# Substitutions in a minibinder against Thermotogota ribonuclease HII

The target was ribonuclease HII from Thermotogota, possibly a single domain of it: MFRFDDFFRDTFGKITGIDEAGRGSLAGPVVAAAVILENSSIPVRDSKELNFSEREDIFQQIVSTSKVGIGLATPEEIDVFNIFQATRLAMNRALENLGDREAYPLIDGKNLRLSRQGSCVIKGDAKSASIAAASIVAKVIRDRIMISYHKVFPVYMFYKNKGYATAEHKKFLCEYGPTVIHRLTYEPVLSAIRKRGSLNFKITEISLRRFESINKKLGRREKLTDI

The starting binder had 88 residues: SKKKREENLDNIFEVIGKALLKQFFGPSDPVIEYFKDDEDKKEIADELIEEEFKDTVDVFKFLKKLLSGEEVSSEDVIKYFKELAKEL

A model of the two together, with the target as the first chain:
């Protein structure tokens, strides 16, 4: 994994790995991370092969030794821009927050063009140490966000499903309706709203006013409370 | 290093905190901001951020607890949003 990165370092100089978490989730943000690895002894692996304890340990080593930037795209931004463009937005925000304008991006995936010239690497989290590190950071941070949302919205069991479309999550959507953090353009969420005939947000009055203001500015025809 | 870890985590929590506050309390118009000139986008974003952060030293402390995985009750979260609502 570090040898893969050495090829790009020899060609482009300093590099940053970029990856995201949460594209397929029904709720919560997409989180992107940009990482400049400065320590080649960190035991980075494909984040899918790590258990919770291993991922946490590697995350602590990354943030102790590396430059890290993160960026988020909110559910509203995902609904407005679509998931592909919202992912690019999160990645560009991660690059900006990295605070290093010289690092050459290695981006997990394909056909992703960011504000800075870089290279897309298909299955990059399995090939590139820098992308694997970014994948770990994005995953750890997104999981913590979703566990925090579970404390706000406990009936959806976000601590377990992290907002993904499990059979149980879809059942909860039908029974309790979506929350303000659900991605309203995702079919399971939209289908649940239509079956219920209403939105059942348990949010503050200010959050409701903010959502209505955002929808009005974006030219949406329906108020969230009228569905 | 310990210092580097603290710097990274503080930056991460600040980014997350601002993003979560915008999601609940601040309008974001990513379509308009994408097509606007950088000065307009910066000015609007700065005004919204200042407005949402003006009374909330405890907002950052609460968000840090929430995102770090410290124990936070549903009542504490609701109380936090209700207190912020009274300020608006």
């Amino acid at each position: 994994m570090f040898r893969f990165d050495d090829f790009f370092r020899d060609t482009f100089g300093k590099i940053t790995g970029i990856d995201e978490a949460g594209r397929g989730s029904l709720a919560g943000p997409v989180v992107a991370a940009a990482v400049i690895l400065e320590n080649s002894s960190i035991p980075v692996r494909d984040s899918k092969e790590l258990n919770f304890s291993e991922r946490e340990d590697i995350f602590q080593q990354i943030v102790s030794t590396s430059k890290v930037g993160i960026g988020l795209a909110t559910p509203e931004e995902i609904d407005v821009f679509n998931i592909f463009q919202a992912t690019r937005l999160a990645m560009n925000r991660a690059l900006e927050n990295l605070g290093d304008r010289e690092a050459y991006p290695l981006i997990d995936g394909k056909n992703l063009r960011l504000s800075r010239q870089g290279s897309c690497v298909i299955k990059g989290d399995a090939k590139s140490a820098s992308i694997a590190a970014a994948s770990i950071v994005a995953k750890v941070i997104r999981d913590r966000i979703m566990i925090s949302y579970h404390k706000v919205f406990p009936v959806y069991m976000f601590y377990k499903n992290k907002g993904y479309a499990t059979a149980e999550h879809k059942k909860f959507l039908c029974e309790y309706g979506p929350t303000v953090i659900h991605r309203l353009t995702y079919e399971p969420v939209l289908s649940a709203i239509r079956k219920r005939g209403s939105l059942n947000f348990k949010i503050t009055e200010i959050s409701l006013r903010r959502f209505e203001s955002i929808n009005k500015k974006l030219g949406r025809r329906e108020k969230l409370t009228d569905i | 290093s310990k210092k580097k870890r603290e710097e990274n985590l503080d930056n991460i929590f600040e980014v997350i905190g601002k993003a979560l506050l915008k999601q609940f309390f601040g309008p974001s118009d990513p379509v308009i901001e994408y097509f606007k000139d950088d000065e307009d986008k910066k000015e609007i974003a700065d005004e919204l951020i200042e407005e949402e952060f003006k009374d909330t030293v405890d907002v950052f402390k609460f968000l840090k607890k929430l995102l770090s995985g410290e124990e936070v009750s549903s009542e504490d979260v609701i109380k936090y949003f209700k207190e912020l609502a009274k300020e608006l």

All structures and effects on binding are a prediction model's presumably reasonable guesses, not measurements.

## V31I + D58A

With V31I + D58A, the modelled interface improved greatly, and this design became the running best. Binder V31, in helix 1, had rested against target V80 and F81, whereas I31 had no consistent partner. In helix 2, A58 grazed target V152, where D58 had made no lasting contact.

The binder also shifted. Its D55, V59 and F62 met target V152, Y149 and S148, respectively, while its L20 loosened from target Y149 and its F24 left target I181. Better seating of helix 2 may explain the gain, but neither substitution was tested alone.

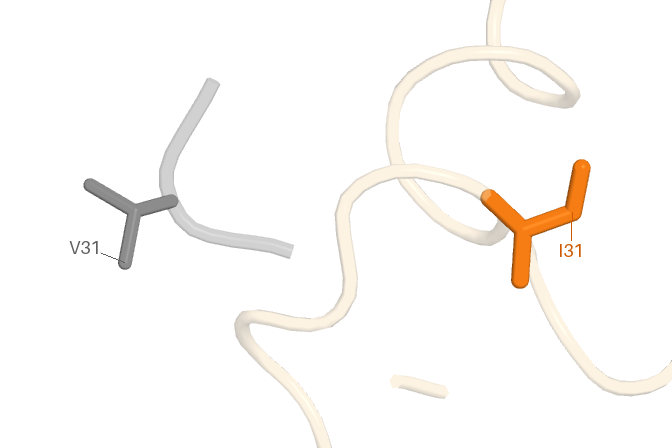
V31I, with the old binder laid onto the new pose, the old side chain gray and the new orange; target residues, blue in close-ups, are too distant to appear here. In every panel, a dashed line is a polar contact in that particular model; the discussion ignores those that don't recur across predictions.

## A19N + V59W + L63Q

A19N + V59W + L63Q was predicted to destabilize the complex severely and was not kept. Binder A19 had contacted target L72, V59 had met target Y149 and V152, and L63 had lain against target R144 and I145. The design could not be placed reliably. Two polar amides in packed sites, or a bulky tryptophan in a valine-sized space, could have been responsible.

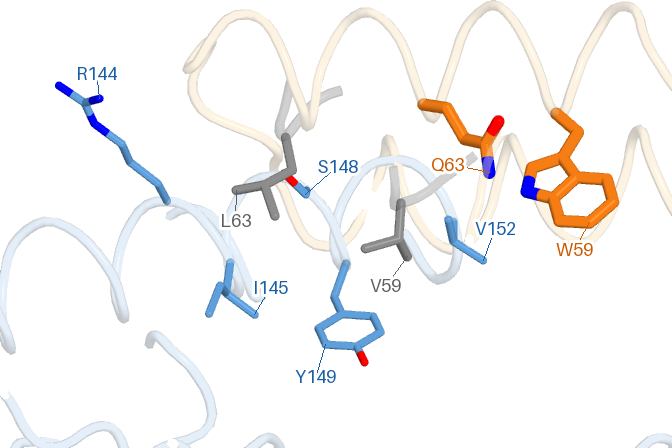
L63Q and V59W laid onto the earlier pose, with target R144, I145, S148, Y149 and V152.

## Q23V + F24Y

The Q23V + F24Y design was far less likely to bind, by the model, and the running best stood. Binder Q23 had packed against target T74 and P75, and F24 against target V180. Valine shortened the reach of position 23 and removed its hydrogen-bonding group, while tyrosine added a hydroxyl beside a nonpolar patch. No dependable pose emerged to distinguish these possible costs.

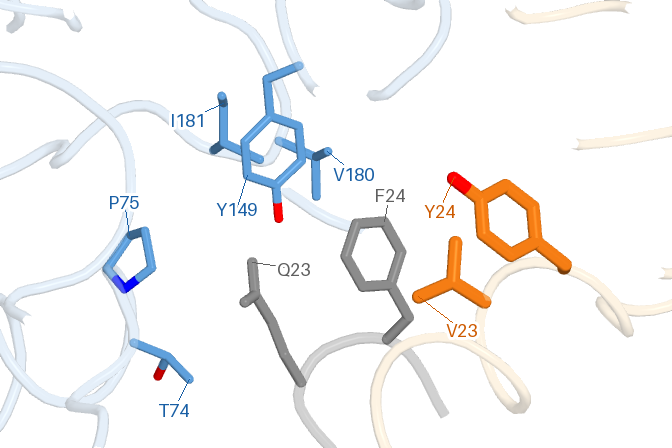
Q23V and F24Y laid onto the earlier pose, with target T74, P75, Y149, V180 and I181.

## R5L + N8K

R5L + N8K was computed to be highly unfavorable and was discarded. Binder R5 had lain against target V63 and S64, while N8 had hydrogen-bonded to the backbone of target V63 and S66. A short amide suits exposed backbone because it both donates and accepts hydrogen bonds. The longer, donor-only lysine probably could not replace it, although the new pose was too uncertain to tell.

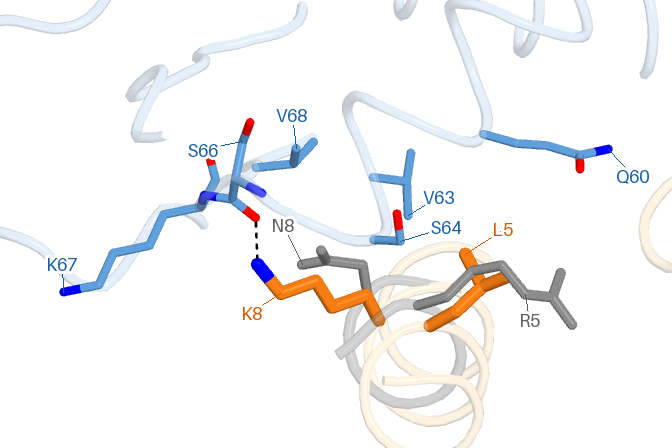
N8K and R5L beside target Q60, V63, S64, S66, K67 and V68.

## V15L + I16L + V59A

The modelled interface deteriorated sharply with V15L + I16L + V59A, so none was retained. Binder V15 had contacted target I70 and N97, I16 had met target I70, L72 and I145, and V59 had covered target Y149 and V152. All three stayed nonpolar, yet no reliable complex resulted, suggesting that branching and size mattered as well as hydrophobicity.

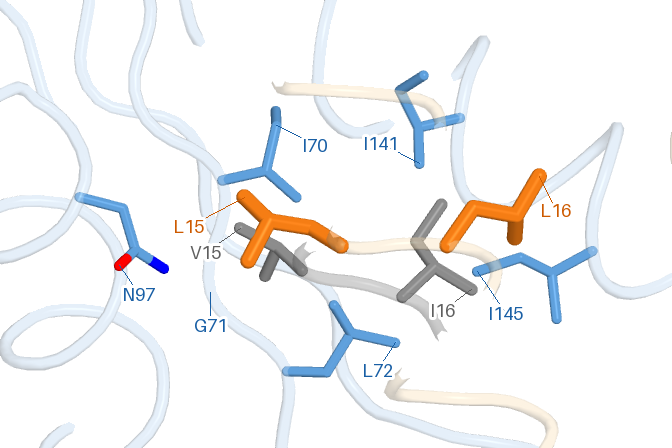
V15L and I16L with target I70, G71, L72, N97, I141 and I145.

## F24M + A58V

F24M + A58V was predicted to weaken binding greatly and was dropped. Flexible methionine replaced the binder ring that had rested on target V180. Valine, a poorer helix former than alanine, added bulk where A58 had only brushed target V152. The binder's placement became uncertain, leaving the cause unresolved.

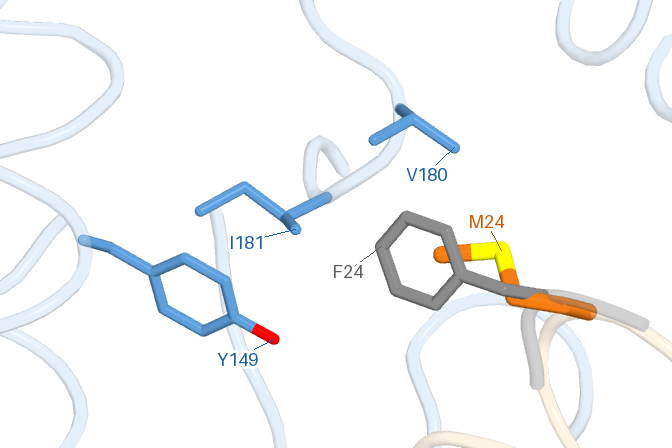
F24M near target Y149, V180 and I181.

## K4R + Q23F

By the model, K4R + Q23F made binding much less likely, leaving the running best unchanged. Binder K4 had formed a salt bridge with target E38 and lain along target S64, T65 and S66. Arginine preserved that charge, whereas phenylalanine replaced a polar group beside target T74 and P75. Q23F was the larger chemical change, but there was no trustworthy pose to implicate it.

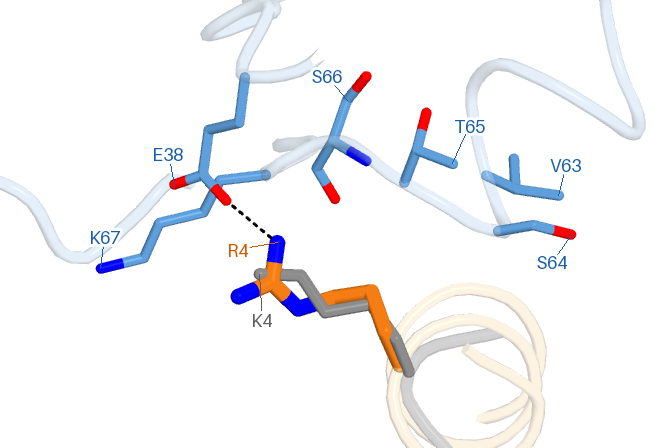
K4R with target E38 and V63 through K67.

## I16T + A58G

I16T + A58G strongly destabilized the predicted complex and was not carried forward. Threonine put a smaller, polar side chain where binder I16 had nestled among target I70, L72 and I145. Glycine removed the methyl group near target V152 and may have loosened helix 2. Either could explain why the design found no convincing pose.

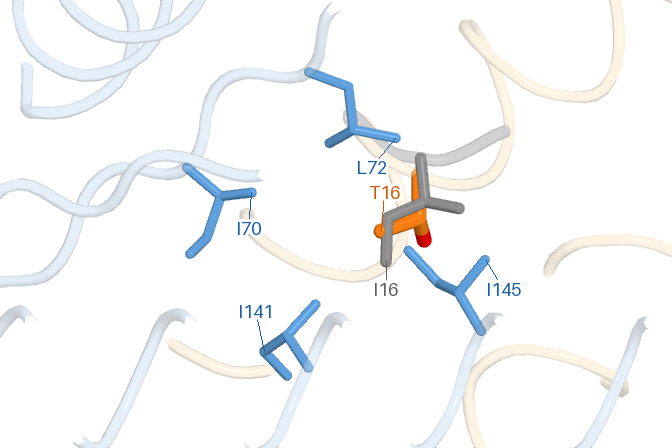
I16T among target I70, L72, I141 and I145.

## L20F + L66I

The computed effect of L20F + L66I was very unfavorable, and the running best remained. Binder L20 had only skimmed target Y149, while L66 had packed against target R144 and I147 and made a backbone hydrogen bond to R144. The new contacts could not be assigned. A larger ring at position 20, or branching nearer the backbone at 66, may have disturbed the fit.

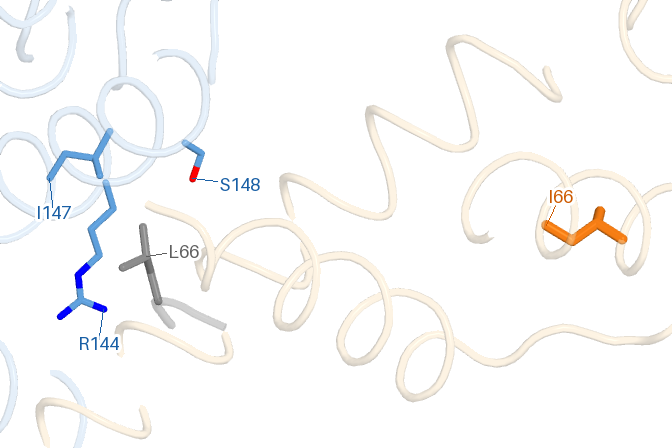
L66I laid onto the earlier pose, with target R144, I147 and S148.

## I12T + Q23Y + V59A

With I12T + Q23Y + V59A, the modelled interface deteriorated greatly, and the design was set aside. The binder adopted a different pose. Its I12 had packed against target I70 and I141, but T12 hydrogen-bonded to the backbone of target V63 and S66. Position 23 moved from target T74 and P75 to L72, and position 59 lost target Y149 and V152. The new hydrogen bonds apparently did not repay the lost packing.

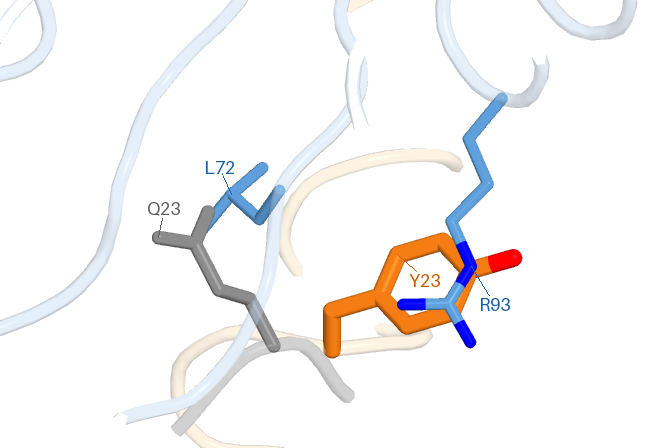
Q23Y with target L72 and R93, the old binder laid onto the new pose.

## S1G + E51Q + F62E

S1G + E51Q + F62E was predicted to strengthen binding greatly, and all three substitutions entered the running best. Binder G1 kept the backbone hydrogen bond to target S64, and position 51 had no regular partner before or after. E62 lay against target S148 and K151 as F62 had, now offering a negative charge to that lysine. Elsewhere, binder Y34 gained target R209 and F24 lost target V180. These modest changes did not clearly explain so large a gain.

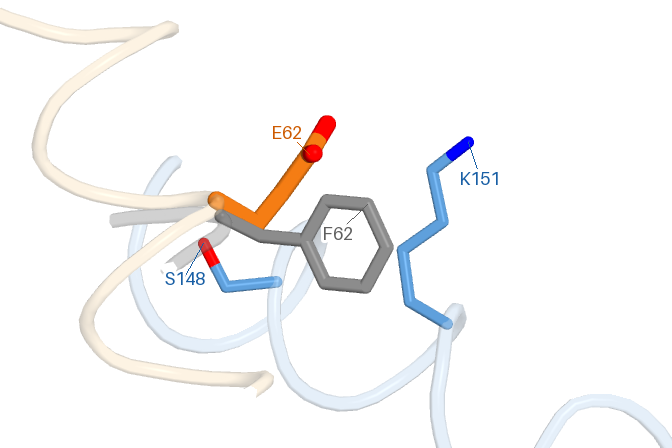
F62E beside target S148 and K151.

## I12Q + K22R + E33D

The I12Q + K22R + E33D design was much less likely to bind in the model and was rejected. Binder K22 had sat near the like-charged target R93, and E33 had grazed target R209; both replacements preserved charge. Glutamine, however, put a polar amide where I12 had met target I70 and I141. That seemed the likeliest cause, although no reliable pose supported the inference.

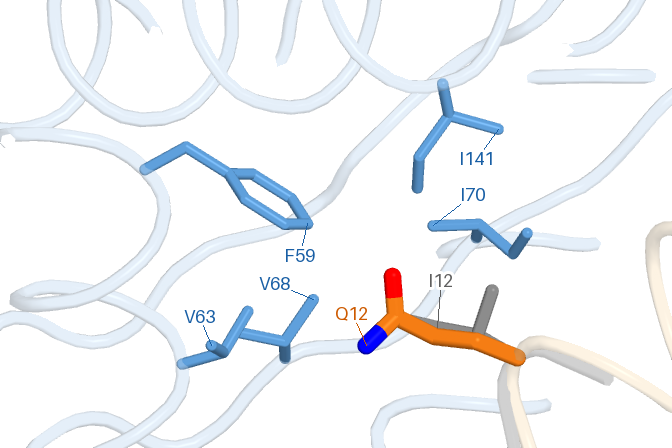
I12Q laid onto the earlier pose, with target F59, V63, V68, I70 and I141.

## N11D + G26K

N11D + G26K left predicted binding about the same and was not adopted. Neither N11 nor D11 engaged the target steadily. Unlike glycine, binder K26 formed a salt bridge with target E76, but it also approached target K217. Repulsion from that lysine may have offset the attraction.

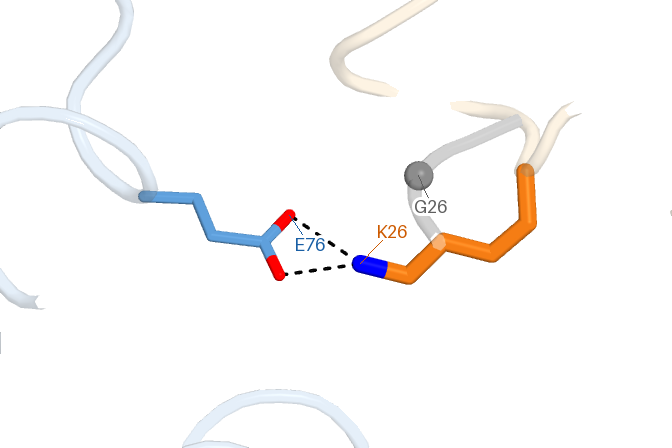
G26K with target E76.

## E33D + E62M

E33D + E62M was computed to be roughly neutral, so the running best stood. The shorter binder D33 lost a marginal contact with target R209, while M62 retained the packing against target S148 and K151. This suggested that a negative charge at position 62 was not essential, and that charge pairing alone was unlikely to explain the earlier gain.

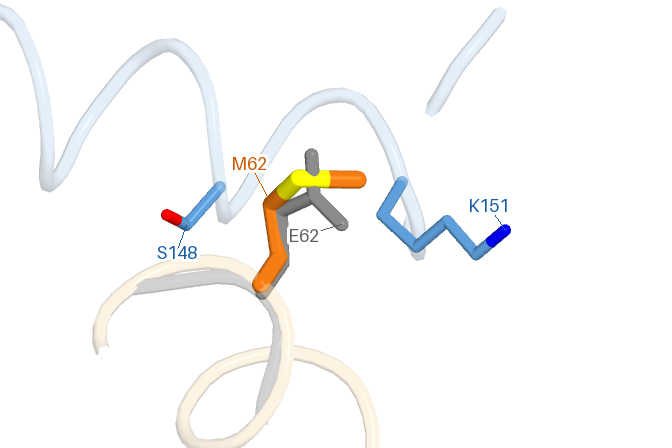
E62M against target S148 and K151.

## G1S + I31V

The modelled interface was essentially unchanged by G1S + I31V, and these two reversions were not kept. Binder S1 made the same backbone hydrogen bond with target S64 as G1, an interaction needing no side chain. I31, which by now packed against target I206, gave way to a valine that hardly reached it. Neither G1 nor I31 appeared essential here, although each had arrived in a much improved design.

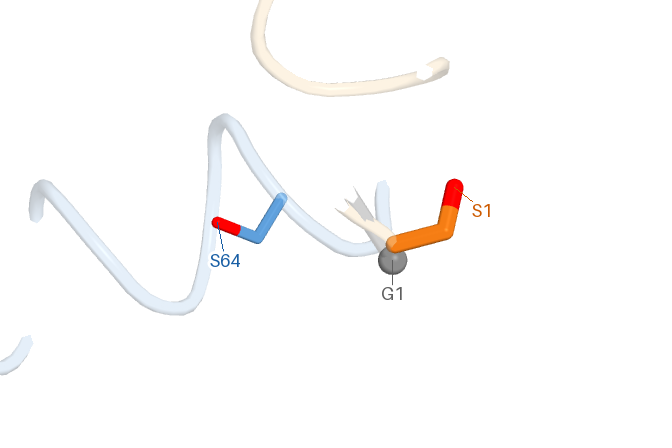
G1S next to target S64.

## G1M + K4R

With G1M + K4R, the design was about as likely to bind, by the model, and did not replace the running best. Binder M1 lost the hydrogen bond to target S64. R4 kept the lysine's packing and added a salt bridge to target E38 and a hydrogen bond to the backbone of target S66. Gains and losses may have cancelled. Tolerance of R4 also pointed toward Q23F as the earlier liability, although the backgrounds differed.

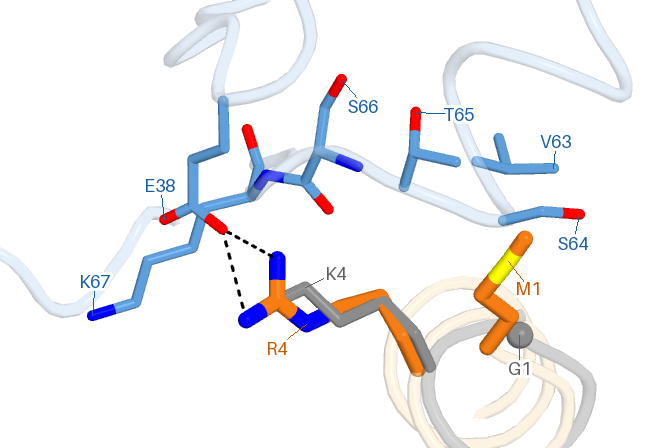
K4R and G1M with target E38 and V63 through K67.

## N11T + I12V + I44Y

N11T + I12V + I44Y had little effect on the predicted stability of the complex and was not retained. Binder T11 just reached target N97, and position 44 stayed at the fringe of target K202. V12 preserved the packing against target I70 and I141. Set beside the threonine and glutamine designs, this suggested that position 12 could shrink provided it stayed nonpolar.

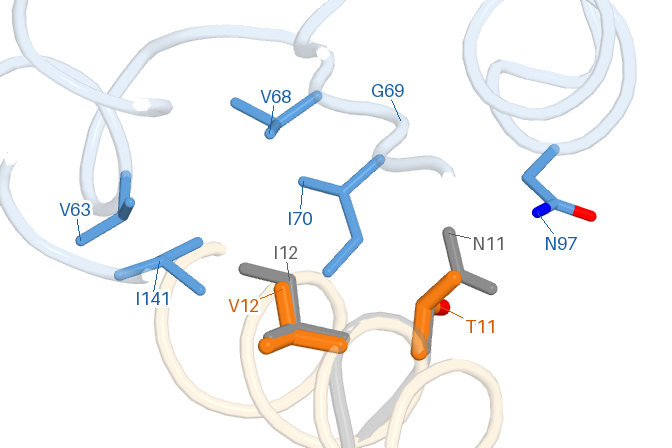
I12V and N11T with target V63, V68, G69, I70, N97 and I141.

## Q23R + P27R

Q23R + P27R was predicted to stabilize the complex and became the running best. Binder Q23 had by then been hydrogen-bonded to target Y149, and P27 had lacked a steady partner. Both arginines formed salt bridges with target E76. R23 also lay against target T74 and hydrogen-bonded to the backbone of target V180, while R27 packed against V180.

Elsewhere, binder N11 gained a hydrogen bond to the backbone of target V68, and K22 no longer sat near target R93. Long, positive side chains plausibly suited the acidic site, but their separate contributions were not tested.

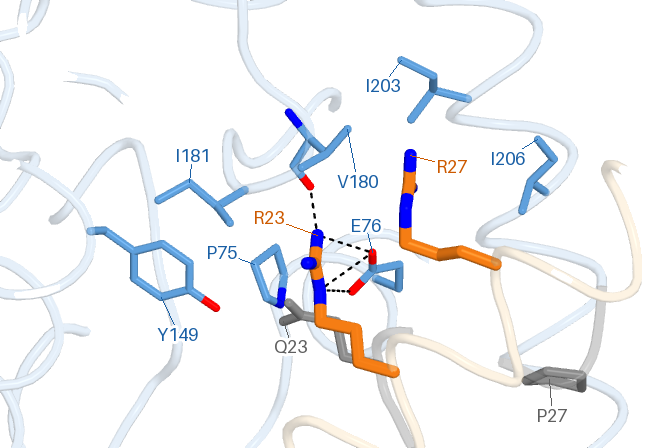
Q23R and P27R with target P75, E76, Y149, V180, I181, I203 and I206.

## The resulting design and what the predictions favor

The overall best design carried S1G + Q23R + P27R + V31I + E51Q + D58A + F62E. It had a confidently modelled interface and was predicted to be far more likely to bind than the starting binder.

Its sequence was: GKKKREENLDNIFEVIGKALLKRFFGRSDPIIEYFKDDEDKKEIADELIEQEFKDTVAVFKELKKLLSGEEVSSEDVIKYFKELAKEL

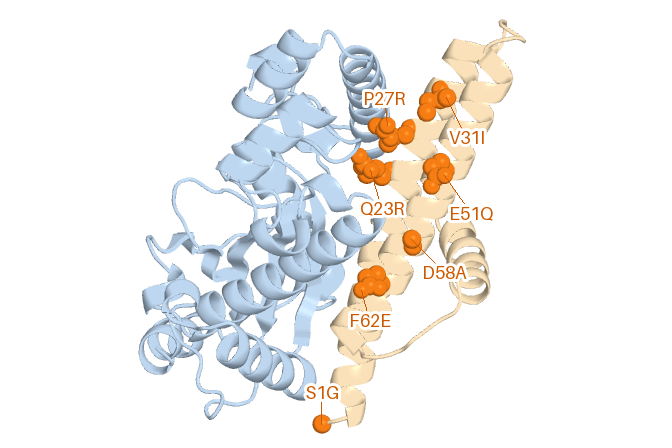
The whole final complex, with the target pale blue, the binder pale orange and side chains that differ from the start as orange spheres.

The predictions favor a nonpolar face on helix 1, with binder I12, V15, I16 and A19 covering target I70, L72, I141 and I145. Helix 2 extends this face, with V59 against target Y149 and V152, and L63, L66 and L67 around target R144. Position 12 tolerated valine, and position 62 accepted glutamate or methionine beside target S148 and K151.

Polar contacts are favored on either side of this core. Binder N8 and N11 offer amides to the target backbone around V68, and position 4 accommodates lysine or arginine along target S64 to S66. On the other side, the model favors paired arginines at binder positions 23 and 27, reaching target E76.

The predictions argue against polar residues at binder positions 12, 16, 19 and 63, a much larger or smaller residue at 59, valine or aromatics at 23, and replacing R5 and N8 together. Even conservative exchanges in the packed core accompanied large predicted losses. Because every design combined substitutions, these preferences for individual positions remain inferences.